Q: How does a small helical protein grip a surface where an exposed tryptophan and a leucine lie among arginines and glutamates? It has to cover nonpolar groups without stranding charged ones. The target is a cupin domain-containing protein from an Acidobacteriota bacterium.

Target sequence: MGPIRWEEIPREKIAEGVERQVIWGEKGTLARFFFAKGLHVAPHKHEAEQHTYVLEGRMRISAAGRDFELCAGEVLVIPTWIEHEVWFLEDCVVLDFFSPPREDWKEGRQAYLKGA

Starting minibinder: SPEDELLKRLIARERKLAKRIAELEDRLYELAEKVEKGDGEAAKEFKRVLKERKKVVAEDKKTNEKVLEIFERRRQ

Computed backbone of the complex, before any changes:
């Protein structure tokens, strides 16, 4: 174990306007995302609880019947299996932490923001 | 309000377009192995589906721009 620098992690293009860097832990997955302004992520859900921390930009999340706007420095915790829908109002840099790990990401099919 | 109803319709449209895009991507995935093996009919279908996907993505982008304009106006 040792410190990891994001600059050393490959940026994978996973969809148009979406890049991802992933650090795998035993109990969770830490991902840094780059989202282009104007993207929409249709409603989706997953087992992993998600801590979404906006590093740069502004985004809108609809979840659990509520709407939230997040700016830099803010965090939203999305509970396990809660459906969420996202709009990126600016170019965003977002840190997502998932627990348990996002093992579904190891299954290798690129889809338009599906399961992101 | 009339704007609330418009916003609901635009978001519903975005969701339908996103579902259509996912369906087209699933179809592209299904065809990809056959195309790699040199199946000429699969290659023709792959091109057709890819072209349709581009159209739907463009429509989705335009719809989303309208949604974002409403969100921006309401930030005040």
């Amino acid at each position: 174990m040792g410190p990891i620098r994001w600059e050393e992690i490959p940026r994978e293009k996973i969809a148009e306007g979406v890049e991802r860097q992933v650090i795998w832990g035993e109990k969770g997955t830490l991902a840094r995302f780059f989202f282009a302004k104007g993207l929409h992520v249709a409603p989706h859900k997953h087992e992993a609880e998600q801590h979404t921390y906006v590093l740069e930009g502004r985004m809108r999340i609809s979840a659990a019947g509520r709407d939230f706007e997040l700016c830099a420095g803010e965090v939203l915790v999305i509970p396990t299996w809660i459906e969420h829908e996202v709009w990126f109002l600016e170019d965003c840099v977002v840190l997502d932490f998932f627990s348990p790990p996002r093992e579904d990401w190891k299954e290798g099919r690129q889809a338009y923001l599906k399961g992101a | 309000s009339p704007e609330d109803e418009l916003l609901k319709r635009l978001i519903a449209r975005e969701r339908k377009l996103a579902k259509r895009i996912a369906e087209l991507e699933d179809r592209l995935y299904e065809l990809a192995e056959k195309v790699e093996k040199g199946d000429g009919e699969a290659a023709k279908e792959f091109k057709r589906v890819l072209k349709e996907r581009k159209k739907v993505v463009a429509e989705d982008k335009k719809t989303n721009e309208k949604v974002l304009e409403i969100f921006e106006r309401r930030r005040q």

A: The structures and binding effects discussed here are all computed, and none is measured. The binder starts with two helices against the target. On the first, Ile11 touches target Trp87, while Glu14 hydrogen-bonds to that ring and rests against His40. Arg15 forms a salt bridge with target Glu85, and Asp26 and Tyr29 meet target Arg109. On the second, Asn64 hydrogen-bonds to the backbone of target Gly38; Val67, Leu68 and Phe71 gather around Trp87; and Glu72 and Arg75 pair with target Arg58 and Glu69, respectively. This design is the incumbent, the best so far, on which each mutant is built and against which it is judged.

Q: What do Glu25Ile and Asp26Ser do in the binder's first helix?

A: Computed binding goes down sharply, and the mutant cannot be placed reliably on the target. Glu25 has no lasting contact to lose, but Asp26 pairs with Arg109 in a target loop. Serine cannot supply that charge, though either change could be responsible.

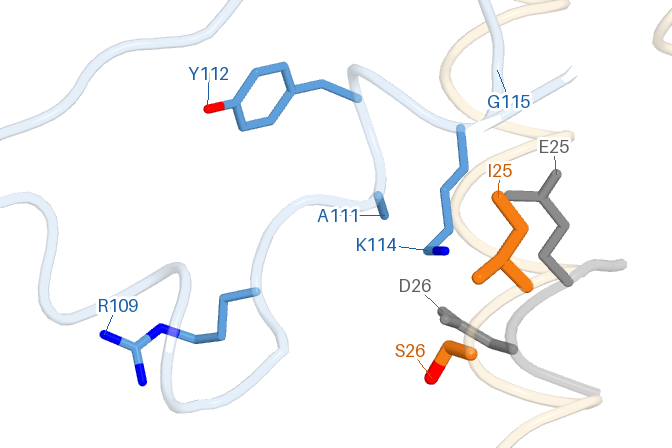
Glu25Ile and Asp26Ser near target Arg109 and Tyr112, with old side chains gray, new ones orange and target residues blue. The close-ups each come from a single predicted structure, whose polar contacts are dashed; the text follows the consensus of the predictions, so the two can differ.

Q: And Ala22Arg with Asp26Asn, in the same helix?

A: Predicted binding is weaker. Neutral Asn26 loses the salt bridge to Arg109, while Arg22 only grazes target Ala42, where alanine made no contact. The pair makes the binder more positive near a target arginine, which may explain the decline.

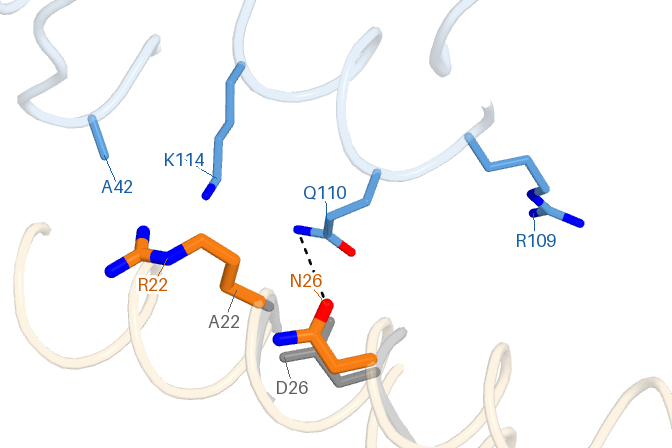
Ala22Arg and Asp26Asn beside target Ala42 and Arg109.

Q: What about Ala22Ile with Glu25Asp?

A: The predicted effect is about neutral. Neither original residue holds the target; now Ile22 lies against target Tyr112 and Lys114, and Asp25 brushes Tyr112. Added contact here brings no evident gain, so the incumbent stays.

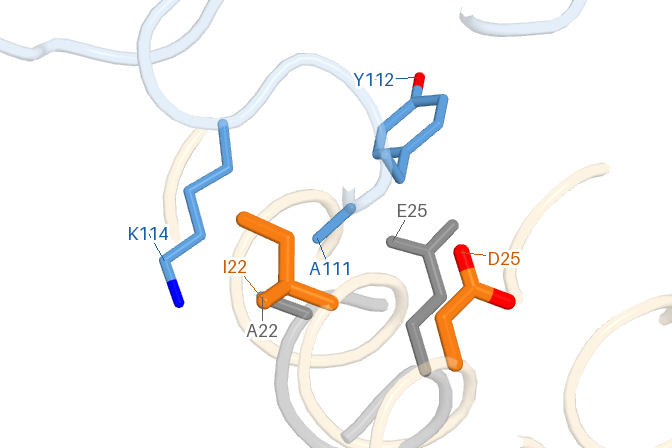
Ala22Ile and Glu25Asp near target Tyr112 and Lys114.

Q: How do Ile11Val and Glu14Asp fare, earlier in that helix?

A: The mutant is predicted to bind far worse, with no dependable bound structure. Both original side chains reach Trp87, on a target strand, and each replacement is a carbon shorter. They may fall short of the ring, but their effects cannot be separated.

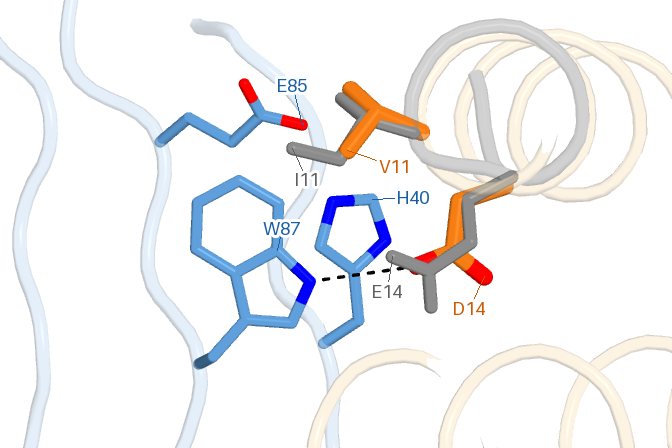
Ile11Val and Glu14Asp with target His40, Glu85 and Trp87.

Q: Suppose Glu25Ile is paired with Asn64Ile, on the second helix?

A: The predicted effect is strongly negative, and the binder's position becomes uncertain. Isoleucine's side chain cannot make Asn64's hydrogen bond to the Gly38 backbone. However, Glu25Ile appears in both this mutant and the one with Asp26Ser, so it could account for both declines.

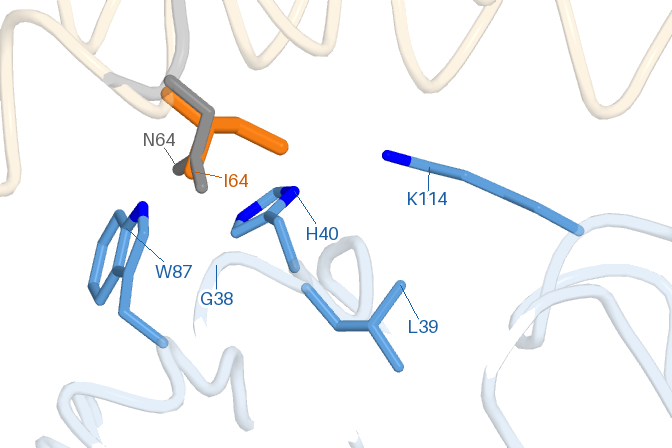
Asn64Ile near target Gly38, His40 and Trp87.

Q: What comes of Lys16Arg in the first helix and Leu68Ile in the second?

A: Computed binding goes up, and both changes enter the incumbent. Position 16 stays clear of the target. Ile68 keeps leucine's contacts with Gly38 and Trp87 and adds target Leu89, suggesting that its earlier branch suits this patch, though it is not tested alone. Nearby, Asn64 trades its backbone hydrogen bond for contact with His40. Glu14 now lies against Trp87, but also close to the like charge of target Glu85.

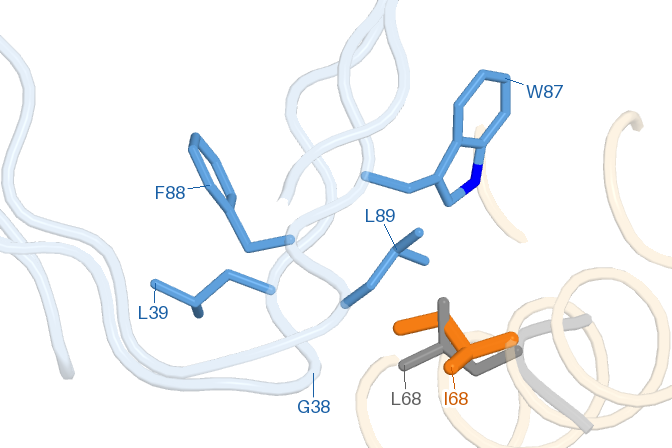
Leu68Ile among target Gly38, Trp87 and Leu89.

Q: How about Ile11Pro and Arg75Glu, one on each helix?

A: Predicted binding is much weaker, and no reliable arrangement emerges. Proline replaces a side chain that covers Trp87 and tends to disrupt helices. Glu75 would put a negative charge where arginine pairs with target Glu69. Either could be costly.

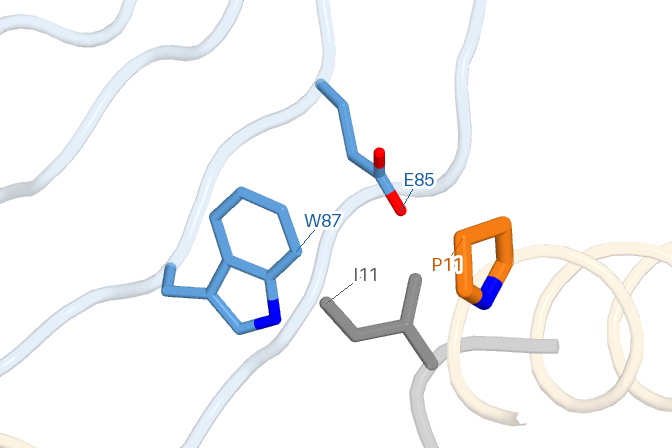
Ile11Pro near target Glu85 and Trp87, with the mutant laid onto the incumbent's pose.

Q: And Glu14Leu together with Val67Tyr?

A: This mutant is predicted to bind far worse, and its placement is unresolved. Both positions border Trp87. Leucine gives up Glu14's hydrogen bond to the ring, while tyrosine is much bulkier than the valine resting there. Crowding is plausible but unproven.

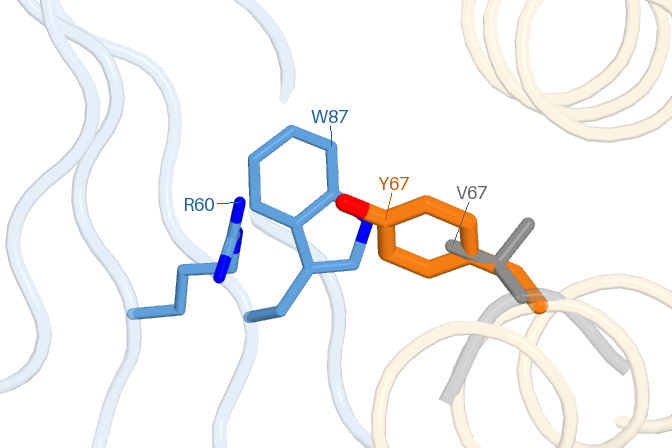
Val67Tyr near target Arg60 and Trp87, with the mutant overlaid on the incumbent's pose.

Q: What follows from Arg15Glu and Phe71Pro?

A: Computed binding drops steeply, leaving no trustworthy model of the complex. Arg15 touches target Pro43 and pairs with Glu85, which a glutamate would be expected to repel. Proline removes the ring lying across target Arg60 and Trp87 and may distort the second helix.

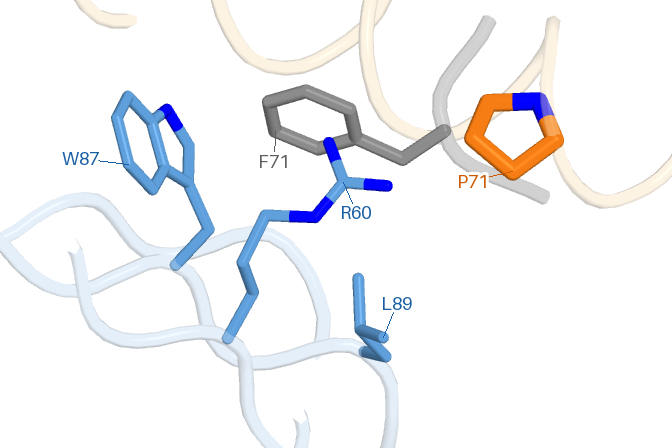
Phe71Pro beside target Arg60, Trp87 and Leu89.

Q: What if the second helix takes Ile68Lys and Phe71Met?

A: The predicted effect is strongly negative, with the binding geometry left in doubt. Lysine brings a charge to the largely nonpolar patch of Gly38, Trp87 and Leu89, where shielding it from water would be costly. Methionine stays nonpolar but lacks Phe71's flat face, so both may contribute.

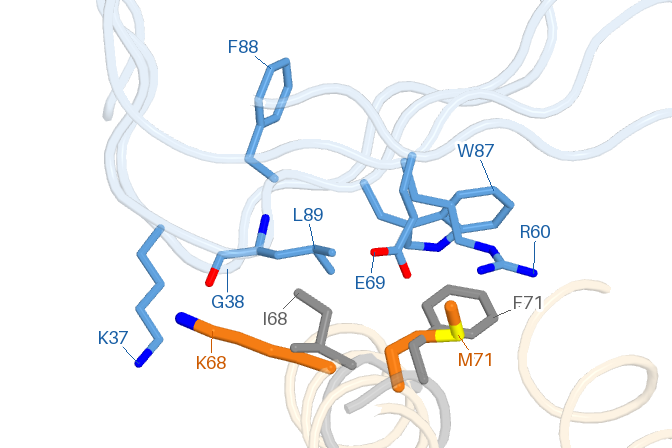
Ile68Lys and Phe71Met near target Gly38, Arg60, Trp87 and Leu89, with the mutant superimposed on the incumbent's pose.

Q: What happens with Glu14Ala and Glu30Asp in the first helix?

A: Predicted binding is stronger, and this becomes the incumbent. Ala14 still touches Trp87, giving up the hydrogen bond and the His40 contact but also removing a negative charge near Glu85. Asp30 forms a salt bridge to Arg109 that Glu30 did not. Asn64 gains contact with Trp87 as Ile68 loses it. Relieved repulsion and the new charge pair could each help, and Glu14's hydrogen bond appears dispensable.

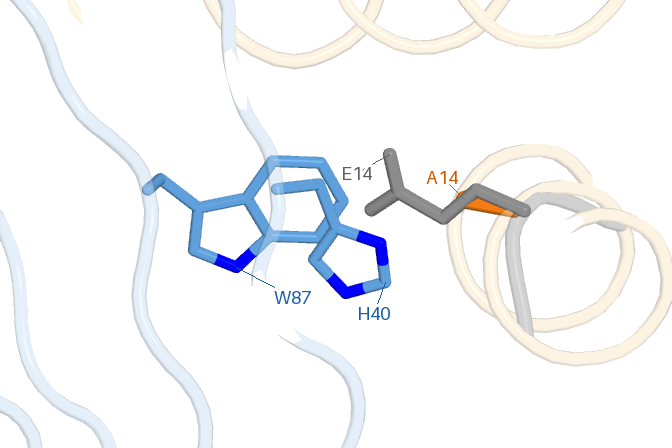
Glu14Ala next to target His40 and Trp87.

Q: From there, what do Ala14Val and Asp26Gln do?

A: Computed binding is essentially unchanged, and the incumbent stays. Val14 touches His40 instead of Trp87, and both Gln26 and Asp30 are left without salt bridges to Arg109. Meanwhile Asn64 hydrogen-bonds to Trp87 and Ile68 returns to the ring. Those gains may offset the losses, so pairing with Arg109 does not look essential.

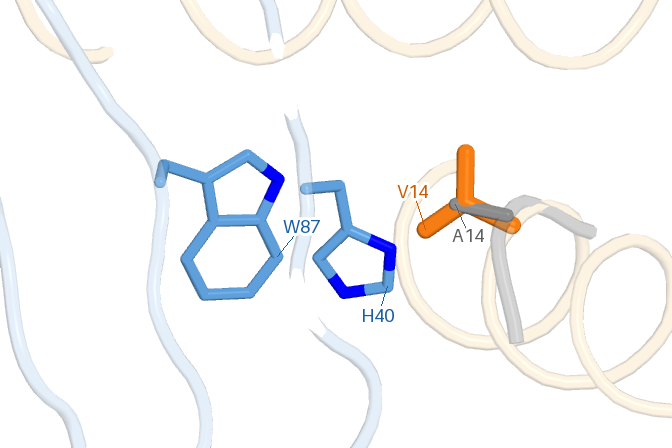
Ala14Val next to target His40 and Trp87.

Q: What about Glu72Leu and Arg75Tyr, near the end of the second helix?

A: Predicted binding is much weaker. Leu72 loses the salt bridge to Arg58 and only skims that residue, Lys37 and Leu89 on the target. Tyr75 removes a positive charge near Arg58 and rests against Glu69, while Phe71 gains Leu89. The charged strand surface seems to prefer charged partners to these nonpolar contacts.

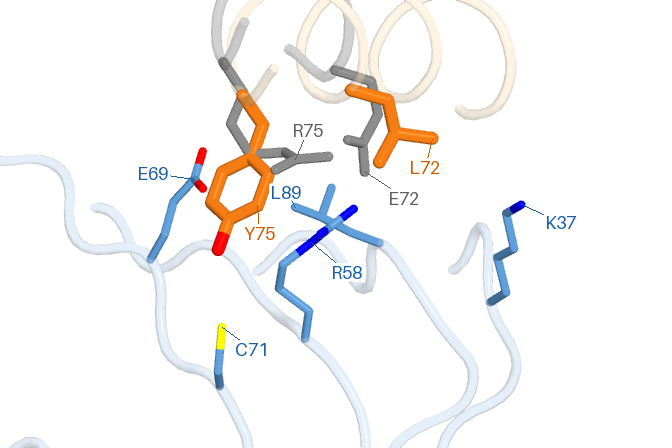
Glu72Leu and Arg75Tyr facing target Lys37, Arg58, Glu69 and Leu89.

Q: And Phe71Met with Glu72Phe?

A: The mutant is predicted to bind worse. Met71 preserves the contacts with Arg60 and Trp87 and adds Leu89, and Ile68 regains Trp87. Phe72, though, makes no lasting contact. The missing salt bridge to Arg58 is the most visible loss, although methionine may share the cost.

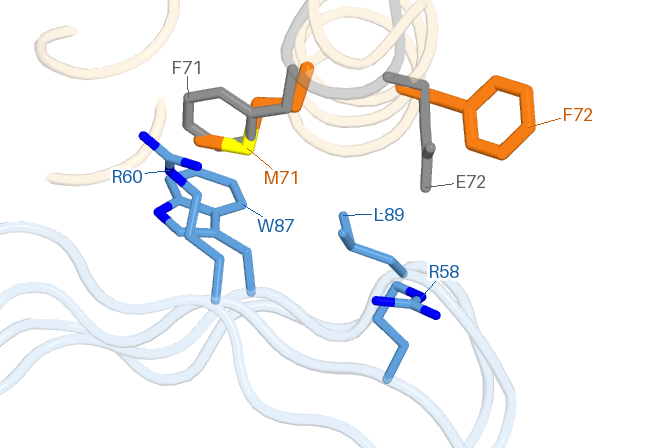
Phe71Met and Glu72Phe near target Arg58, Arg60, Trp87 and Leu89.

Q: How do Ile68Trp and Phe71Gln fare?

A: Computed binding goes down a long way, and the binder has no well-defined position. Tryptophan may be too large for Ile68's place against Gly38 and Leu89, while glutamine puts a polar amide where a ring covered Arg60 and Trp87.

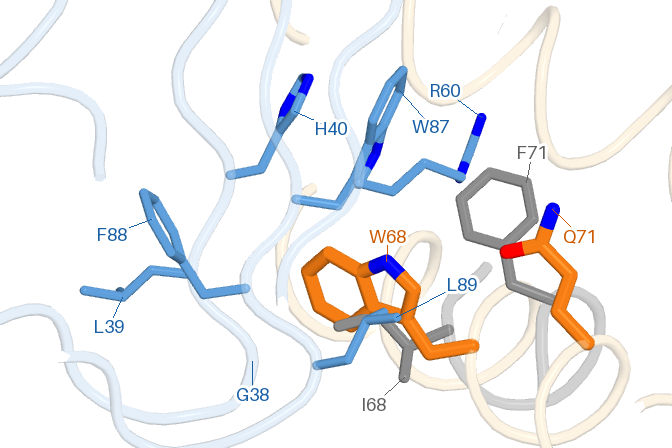
Ile68Trp and Phe71Gln among target Gly38, Arg60, Trp87 and Leu89.

Q: What is the effect of Ala14Lys with Phe71Trp?

A: The predicted effect is strongly negative. Lys14 leaves Trp87 to touch and hydrogen-bond with His40, Trp71 keeps phenylalanine's partners Arg60 and Trp87, and Asn64 recovers its hydrogen bond to the Gly38 backbone. These contacts do not explain the decline.

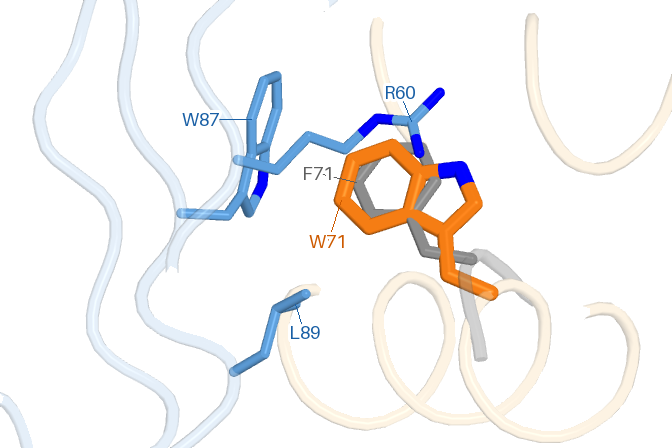
Phe71Trp against target Arg60, Trp87 and Leu89.

Q: And Tyr29Phe in the first helix with Ile68Val in the second?

A: Predicted binding stays about level, so neither is kept. Phe29 lies against Arg109 as tyrosine does, suggesting that the hydroxyl adds little. Val68 retains Gly38 and Leu89, and Phe71 also reaches Leu89. A smaller branched side chain seems acceptable at 68.

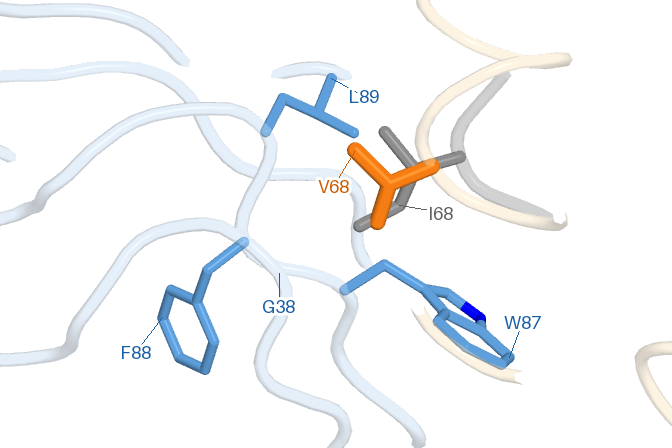
Ile68Val beside target Gly38, Trp87 and Leu89.

Q: What does Ala14Val do alongside Phe71Val?

A: This mutant is predicted to bind much worse. Val14 again moves from Trp87 to His40, and Asn64 hydrogen-bonds to Trp87. Val71 reaches only Leu89, losing Arg60 and Trp87. Since Ala14Val is tolerated alongside Asp26Gln, the loss of the ring at 71 is the likelier cause.

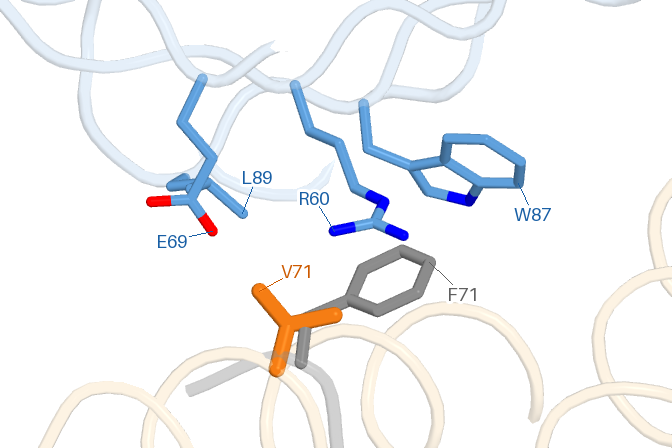
Phe71Val near target Arg60, Trp87 and Leu89.

Q: What about Glu25Asp in the first helix and Lys61Phe in the second?

A: The predicted effect is positive, and both are carried forward. Glu25 rests against target Leu113 in the incumbent, whereas Asp25 only grazes it, and neither residue at 61 holds the target. Elsewhere, Asn64 gains a hydrogen bond to Trp87 and Ile68 regains the ring as Ala14 leaves it. The changed residues' own contacts do not explain the gain, which may come from a shift in how the helices sit.

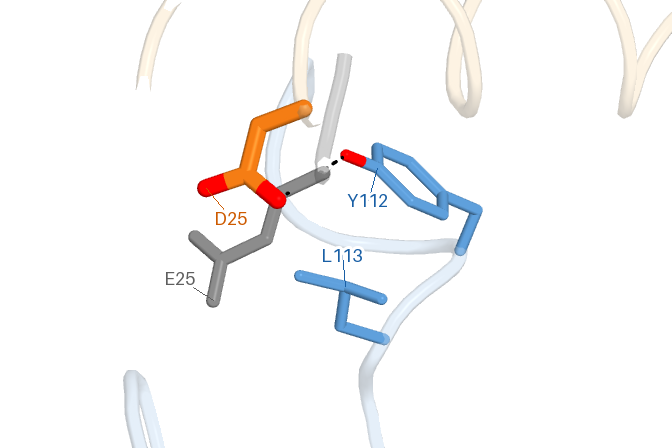
Glu25Asp near target Tyr112 and Leu113.

Q: Which design is best overall?

A: The one combining Glu14Ala, Lys16Arg, Glu25Asp, Glu30Asp, Lys61Phe and Leu68Ile. It is predicted to bind far better than the starting design, and its interface is modelled with confidence.

Final sequence: SPEDELLKRLIARARRLAKRIAELDDRLYDLAEKVEKGDGEAAKEFKRVLKERKKVVAEDFKTNEKVIEIFERRRQ

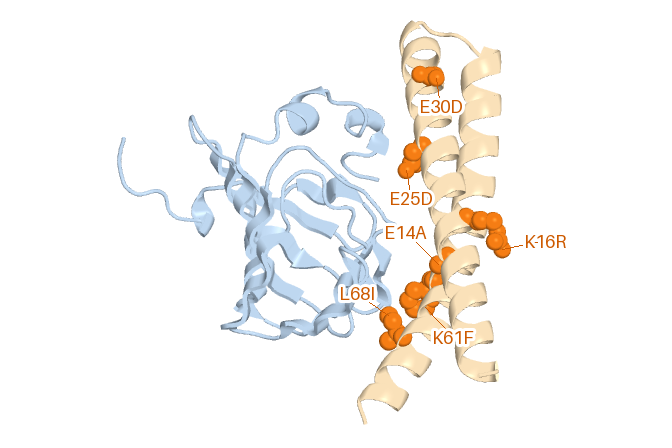
The whole final complex, with the target pale blue, the binder pale orange and side chains that differ from the start as orange spheres.

Q: So what does this target want from a binder?

A: The predictions favor a close, mostly nonpolar fit around target Trp87, supplied by binder Ile11, Val67, Ile68 and Phe71, with Asn64 adding a hydrogen bond. Position 68 suits a branched aliphatic side chain, isoleucine or valine. Position 71 suits phenylalanine, spanning Arg60 and Trp87; every mutant replacing it has weaker predicted binding. At 14, small uncharged alanine or valine is accommodated.

Around that center, they favor complementary charges: binder Arg15 for target Glu85, Glu72 for Arg58, and Arg75 for Glu69. At target Arg109, the best design offers Asp26, Asp30 and an aromatic ring at 29, though those salt bridges seem more negotiable. Binder Tyr29 and Ala32 also touch target Tyr112.

The predictions disfavor proline at helical contact positions, charge reversals at 15 and 75, nonpolar replacements for Glu72, and charge or much greater bulk at the positions around Trp87. Because the changes come in pairs, these preferences are inferences, firmest where several mutants agree.